# Designing a minibinder against a Spirurina leucine-rich repeat protein

A lone tryptophan, set in a helix beside a short strand, marks this site on a leucine-rich repeat domain protein from Spirurina. The candidate partner is a 69-residue minibinder. All structures here are predicted, and every outcome comes from computed assessment of their interfaces, not from measurement.

Target sequence: MQHLTMLTELDLSYNAIENLDSWHTKLGNVKQLHLAGNKISSLNGLHKLYSLEFLDVRDNNVSSPEDIKSVGSLPCLDHLILRGNPIRHVIEYRTKVLEHFGERAVEVCLSSSMKDFCLN

Starting binder: EKYEFGLLKIDTSGSTVRVRALKNIDFITSQDESSDDLVLNYVDEDGKKYELVIYEEDGKSRAKFSRLN

This is the structural model for those sequences.
């Protein structure tokens, strides 16, 4: 059984998607995933996307730093956009999110405001 | 720009798939483990059933949006 081997960029922004279960079995080579403006609260379906470099989940329902756990272990992820999620109301949420990345936290650009650029 | 069934448009280029809804579409991921494709289902208020399939053909990433009933 082959998953989508040629797909490297997927943009399903603004489609009211809630559930990402089993996406990890289909998107093994995806580098850029744009999911802005959906209804996502859990990133568990994105675990094991070992090629993922860029994840845009702005304007979703991510409410807790614990919801980042599944992507924090991804070896190539260096851009995460969380703007417009309820998580912005958690005290020190940026620090708590970056804790999931461990030593790689210095390599991660975490964007939390409109039109942010990471200038790291 | 052409919207499929008045609901969404699809742009593909080599290894890129982009889908934009005219309005929010409550897609539900299909649990068919026998398929390599990413399949998203939608049922509207009138009971019309739609399927968005993200697949590969001729070494390229593709997408297709179809009505099932």
């Amino acid at each position: 059984m082959q998953h989508l081997t040629m797909l490297t960029e997927l943009d399903l922004s603004y489609n009211a998607i809630e559930n990402l279960d089993s996406w990890h079995t289909k998107l093994g080579n995806v580098k850029q995933l744009h999911l802005a403006g959906n209804k996502i609260s859990s990133l568990n379906g994105l675990h094991k996307l070992y090629s993922l470099e860029f994840l845009d989940v702005r304007d979703n329902n991510v409410s807790s730093p614990e919801d980042i756990k599944s992507v924090g272990s991804l070896p190539c992820l260096d851009h995460l956009i969380l703007r417009g999620n309820p998580i912005r109301h958690v005290i020190e949420y940026r620090t708590k999110v970056l804790e999931h990345f461990g030593e790689r936290a210095v390599e991660v650009c975490l964007s939390s405001s409109m039109k942010d650029f990471c200038l790291n | 720009e052409k919207y499929e069934f008045g609901l969404l448009k699809i742009d593909t280029s080599g290894s890129t798939v982009r889908v934009r809804a005219l309005k929010n579409i409550d897609f539900i991921t299909s649990q068919d483990e026998s398929s390599d494709d990413l399949v998203l289902n939608y049922v509207d208020e009138d009971g019309k059933k739609y399927e968005l399939v993200i697949y590969e053909e001729d070494g390229k990433s593709r997408a297709k949006f179809s009505r099932l009933n």

At the start, the binder's second strand pairs with the target's Glu9 to Asp11. Other binder residues meet the target's opening loop, the loop around Asn15, and the helix bearing Trp23 and Lys26. Each round alters the working design, the best so far, and is compared with it.

## The flanking loops and the paired strands

Q: Binder Gly59 sits in a loop, grazing target Met6. What does G59W do?

A: The ranking holds level, and the working design stays. Tryptophan also only grazes Met6, so its large ring apparently finds little to grip.

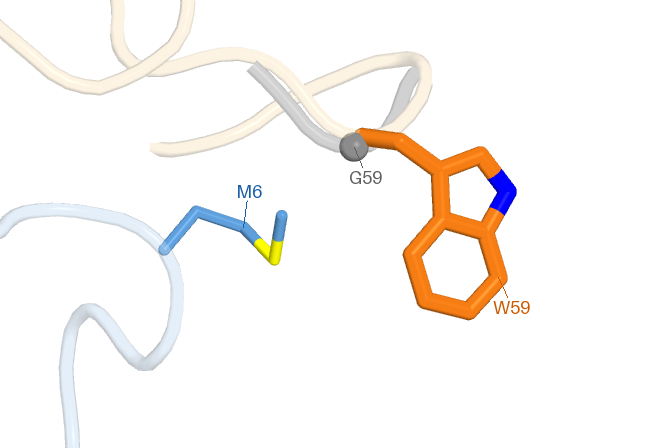
G59W beside target Met6, with the old side chain gray, the new one orange and target residues blue, as in all close-ups. Only one of the repeated predictions is pictured each time, with dashes for its possible hydrogen bonds; only those that persist from model to model count as bonds in the text.

Q: In a binder loop, Asn24 rests on target Ala16, and Phe27 on Asn15 and Ile17. How do N24H and F27I fare together?

A: They rank about the same and are not kept. His24 has no lasting contact, while Ile27 lies against Asn15 and Ala16. Binder Tyr42 gains a hydrogen bond to Asn15 and Thr29 loses one to Trp23, so gains and losses may cancel.

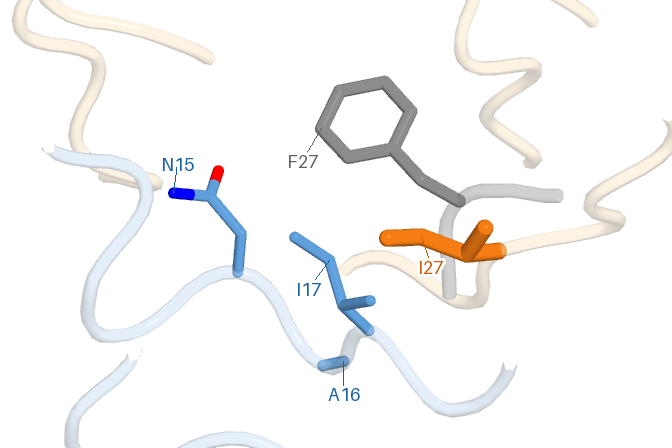
F27I with target Asn15, Ala16 and Ile17.

Q: Thr16, on the binder's pairing strand, leans on target Glu9. Ile54, on its fifth strand, packs against Leu10 and Leu12. What follows from T16K with I54M?

A: The pair ranks better and becomes the working design. Lys16 keeps the packing and adds a salt bridge to Glu9, while Met54 only brushes Leu4, Leu10 and Leu12. The charge pair is the likelier explanation, though this round cannot separate the substitutions.

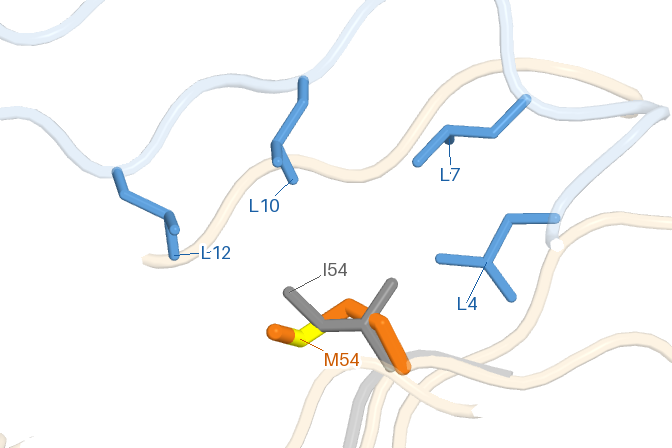
I54M among target Leu4, Leu7, Leu10 and Leu12.

Q: Binder Ser15, just before the pairing strand, packs on and hydrogen-bonds to target Thr8. Val19 pairs with Asp11's backbone and packs against Leu12. What about S15Q and V19F?

A: This variant ranks far worse. The backbone pairing survives, but Gln15 loses the side-chain bond and packing with Thr8, and Phe19 loses Leu12. Either larger residue may fit poorly so near the paired backbones.

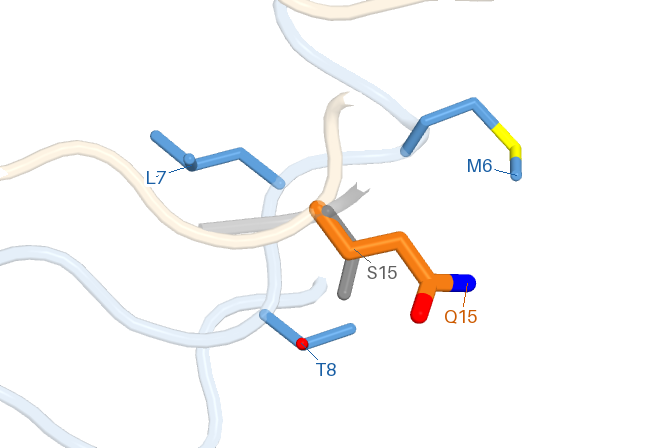
S15Q near target Met6, Leu7 and Thr8.

Q: Take binder Val19 alone, still against target Asp11 and Leu12. Where does V19K land?

A: It ranks far worse, with no reliable binding pose predicted. Valine favors strands and offers Leu12 a compact, nonpolar surface. A long, charged side chain probably suits that spot badly, even with an aspartate nearby.

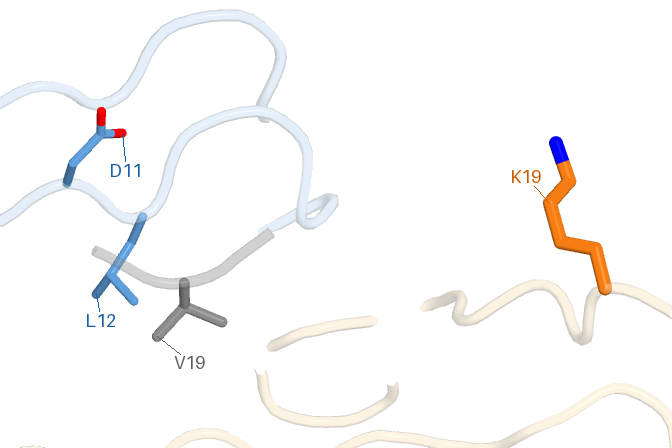
V19K, laid onto the earlier design's pose, by target Asp11 and Leu12.

## The leucine patch and its borders

Q: Binder Asp26 skims target Asn15 and Ala16, while Met54 skims Leu4, Leu10 and Leu12. How do D26N and M54F compare?

A: The ranking is essentially unchanged, and neither is adopted. Asn26 settles on Ala16, and Phe54 on Leu10 and Leu12. The patch seems to accept a phenyl ring, although the closer packing brings no net gain.

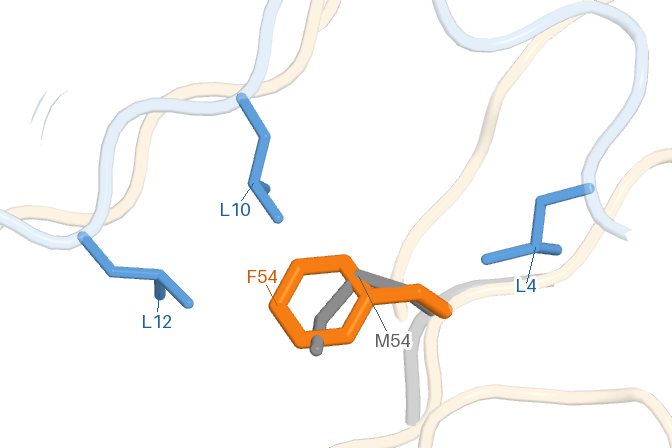
M54F facing target Leu4, Leu10 and Leu12.

Q: Back at binder Gly59, at the fringe of target Met6, what happens with G59F?

A: The design ranks far worse and has no dependable pose. Size alone cannot be the reason, since the larger tryptophan was tolerated, albeit before T16K and I54M. The contacts leave this unexplained.

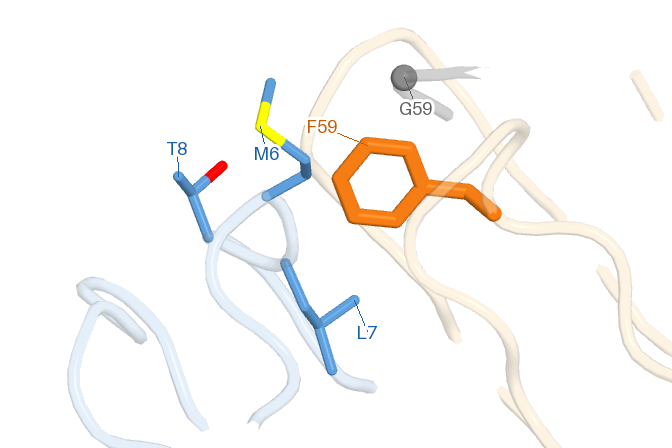
G59F, laid onto the earlier design's pose, near target Met6, Leu7 and Thr8.

Q: The binder's loop residue Ser35 makes a backbone hydrogen bond with target Lys26. What is the effect of S35E?

A: It ranks worse. The backbone bond remains, and no salt bridge appears. A nearby opposite charge does not guarantee a pairing, though that does not account for the drop.

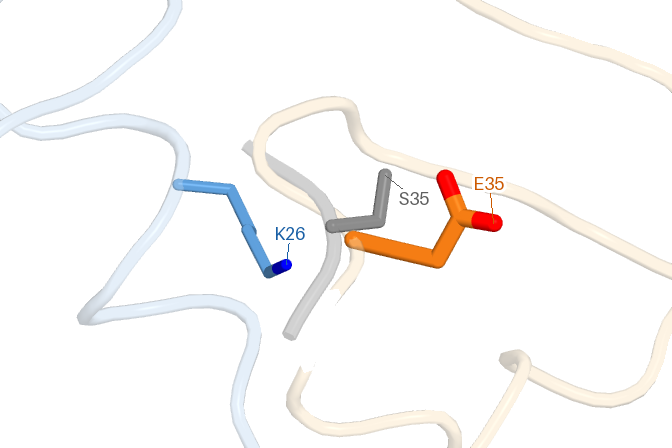
S35E beside target Lys26.

Q: Tyr55, on the binder's fifth strand, hardly reaches target Leu4. What does Y55F change?

A: The ranking stays much as it was, as does the working design. Phe55 makes the same faint contact, suggesting that the hydroxyl contributes little.

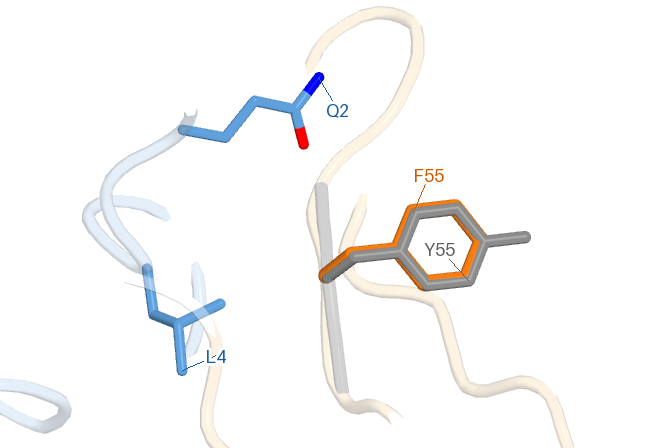
Y55F near target Gln2 and Leu4.

Q: Binder Met54 still lies lightly on target Leu4, Leu10 and Leu12. How does M54W do?

A: Far worse is the ranking, and no convincing pose emerges. Isoleucine, methionine and phenylalanine have all been accommodated, so tryptophan's double ring probably exceeds the available room.

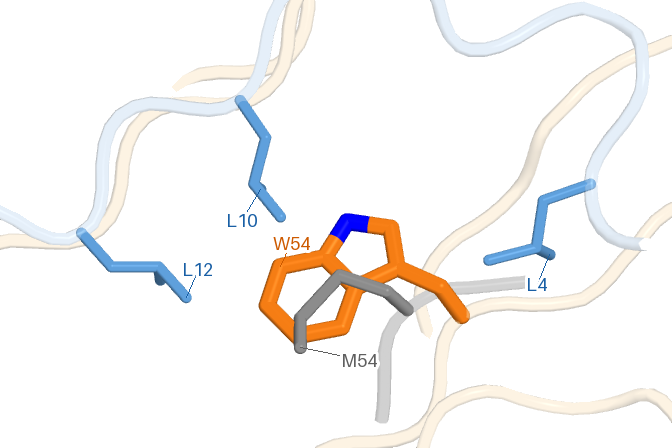
M54W with target Leu4, Leu10 and Leu12.

Q: Leu40, on the binder's fourth strand, is in slight contact with target Leu12, Ile17 and Trp23. What comes of L40A?

A: It ranks far worse, leaving the pose uncertain. Leucine may fill space among these nonpolar residues or support the binder's own fold. Light contact need not mean that a residue is dispensable.

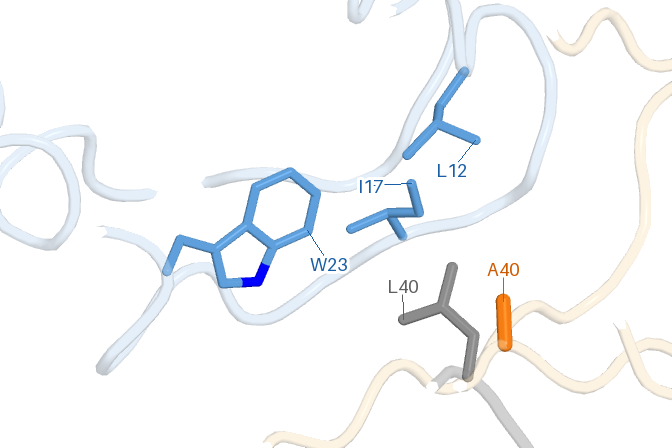
L40A with target Leu12, Ile17 and Trp23.

## The opening loop and the helix

Q: Binder Arg18 lies against target Asp11. Glu56 packs along Leu4 to Met6 and hydrogen-bonds to Thr5's side chain and the backbone of Thr5, Met6 and Leu7. What do R18H and E56F do?

A: Together they rank far worse. His18 hydrogen-bonds to Glu9 and Asp11, but Phe56 merely packs on His3 and Met6. A phenyl ring cannot replace a carboxylate's bonds to the loop, which is the probable cost, though neither substitution is tested alone.

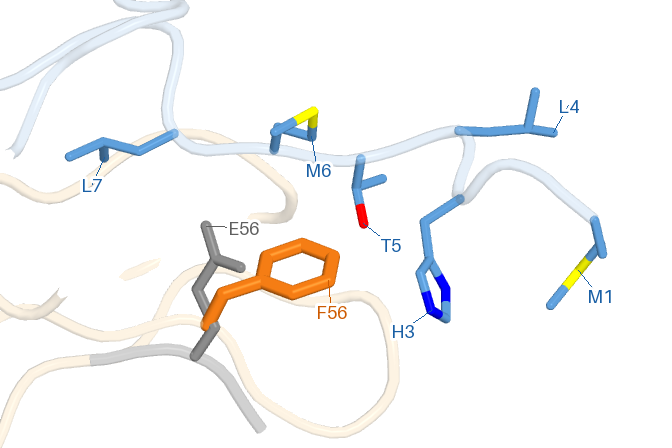
E56F along the target's opening loop, including His3, Thr5, Met6 and Leu7.

Q: With binder Ser15 bonded to target Thr8 and Arg18 against Asp11, how do S15V and R18W turn out?

A: The result ranks far worse, and the complex cannot be placed with confidence. Valine lacks serine's hydroxyl, and tryptophan removes a positive charge beside an acidic strand. Either could be responsible.

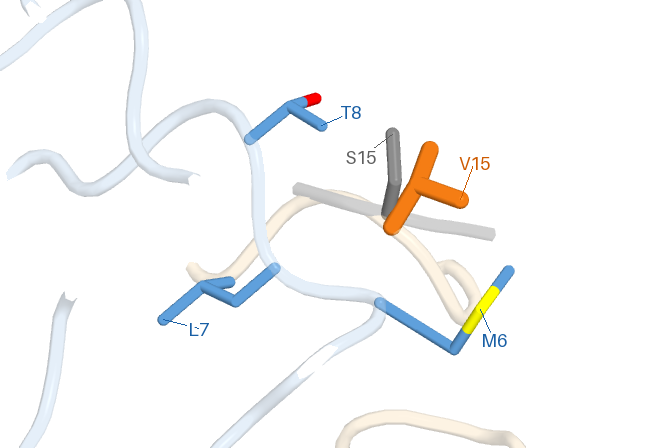
S15V by target Met6, Leu7 and Thr8.

Q: Asp36, in a binder loop, rests on target His3. What about D36Y?

A: It ranks about level and is left behind. Tyr36 rests on His3 too, so this edge position appears to tolerate quite different chemistry.

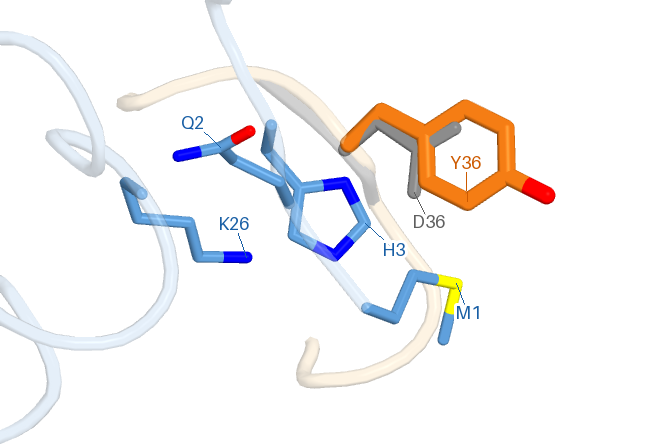
D36Y near target Met1, Gln2, His3 and Lys26.

Q: Binder Ser15 holds target Thr8, and the loop residue Leu38 packs against Trp23 and Lys26. Where do S15N and L38F leave the design?

A: They leave it ranking worse. Phe38 extends to Leu27, while Asn15 of the binder shifts onto Met6 and gives up the side-chain bond to Thr8. That loss echoes Gln15 and may outweigh the added packing, but the effects are not separated.

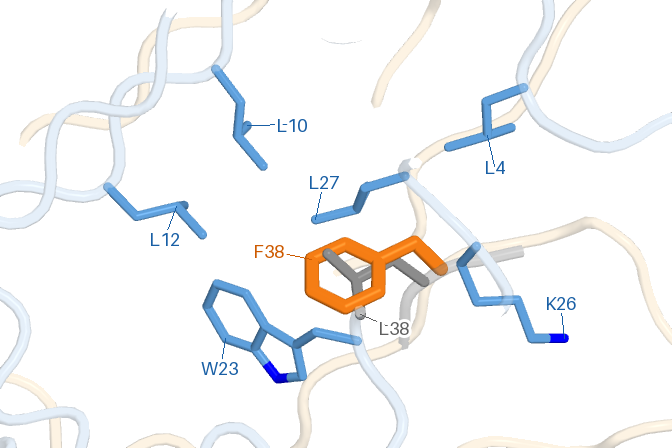
L38F with target Trp23, Lys26, Leu27 and neighboring leucines.

## The strand's charges and the Asn15 loop

Q: Binder Lys16 forms a salt bridge with target Glu9. What does K16E do?

A: It ranks far worse. The pose shifts: Glu16 meets Thr8 and forms a salt bridge with Lys31, binder Val19 now pairs with Glu9, and Ser15 loses its hold on Thr8. Repulsion from Glu9 plausibly pushes the strand out of register.

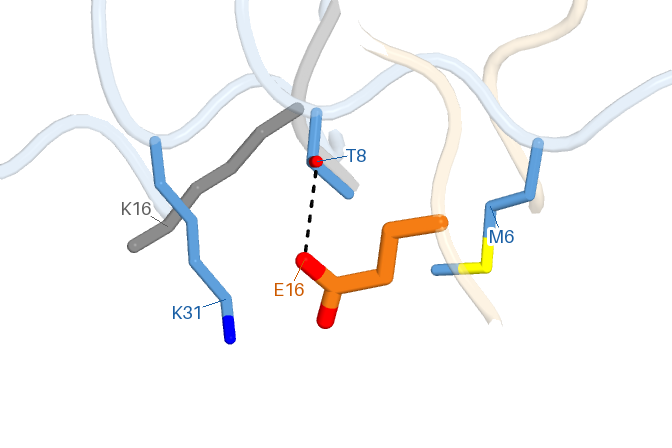
K16E, with the old binder laid onto the new pose, near target Met6, Thr8 and Lys31.

Q: Binder Asp26 grazes target Asn15 and Ala16, and Leu38 sits on Trp23 and Lys26. How do D26T and L38M fare?

A: The combination ranks worse. Thr26 remains marginal, and Met38 adds Leu27, as phenylalanine did. The contacts offer no clear cause, but reaching Leu27 has not paid off in either pairing.

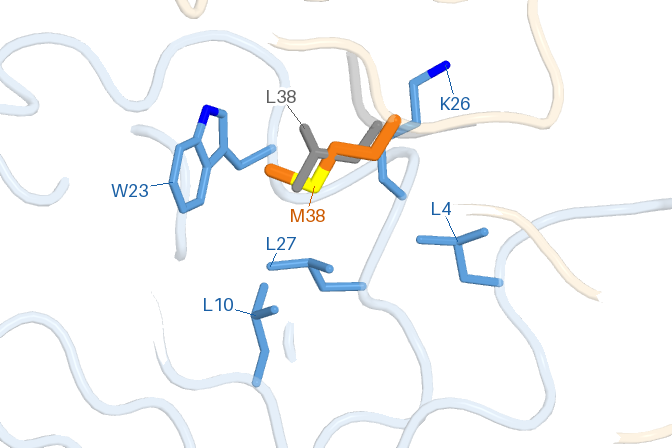
L38M with target Trp23, Lys26, Leu27, Leu4 and Leu10.

Q: Ala21, toward the end of the binder's pairing strand, just brushes target Tyr14 and Asn15. What is the outcome of A21P?

A: It ranks better and joins the working design. Pro21 packs against both residues. Binder Val19 and Thr29 gain hydrogen bonds with Asn15, although Thr29 releases Trp23. Proline's ring probably fills the gap and steadies the backbone where the strands part.

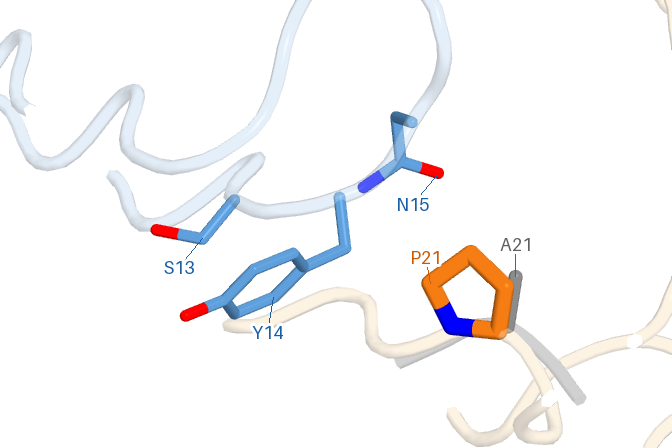
A21P against target Ser13, Tyr14 and Asn15.

## The whole interface

The best design carries T16K, I54M and A21P. It ranks far better than the start, and its predicted interface is confident.

Final binder: EKYEFGLLKIDTSGSKVRVRPLKNIDFITSQDESSDDLVLNYVDEDGKKYELVMYEEDGKSRAKFSRLN

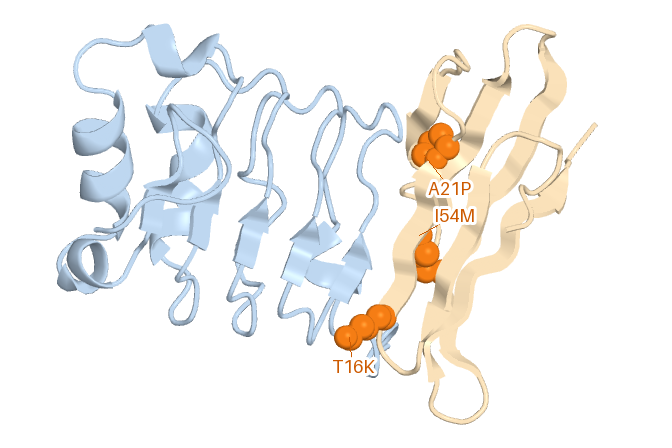
The final complex, with the target pale blue, the binder pale orange and the side chains that differ from the start as orange spheres.

The predictions favor a binder strand paired in register with target Thr8 to Asp11. Along it, they favor a small hydroxyl at binder position 15 for Thr8, lysine at 16 for Glu9, compact nonpolar residues at 17 and 19 for the leucines, and proline at 21 against Tyr14 and Asn15. Arg18 and Arg20 complement Asp11.

Around that strand, the modelled interface favors Glu56 bonding to the opening loop, Leu38 on Trp23 and Lys26, Leu40 by Ile17, and a nonpolar residue no larger than phenylalanine at 54. The preferences at 15, 18, 38 and 56 rest on paired substitutions and are less certain, while 36 and 55 look tolerant.

For predicted binding, the things to avoid are a negative charge facing Glu9, lysine at 19, tryptophan at 54 and shrinking Leu40 to alanine. Glutamate at 35 and phenylalanine at 59 are also disfavored, for reasons the contacts do not reveal.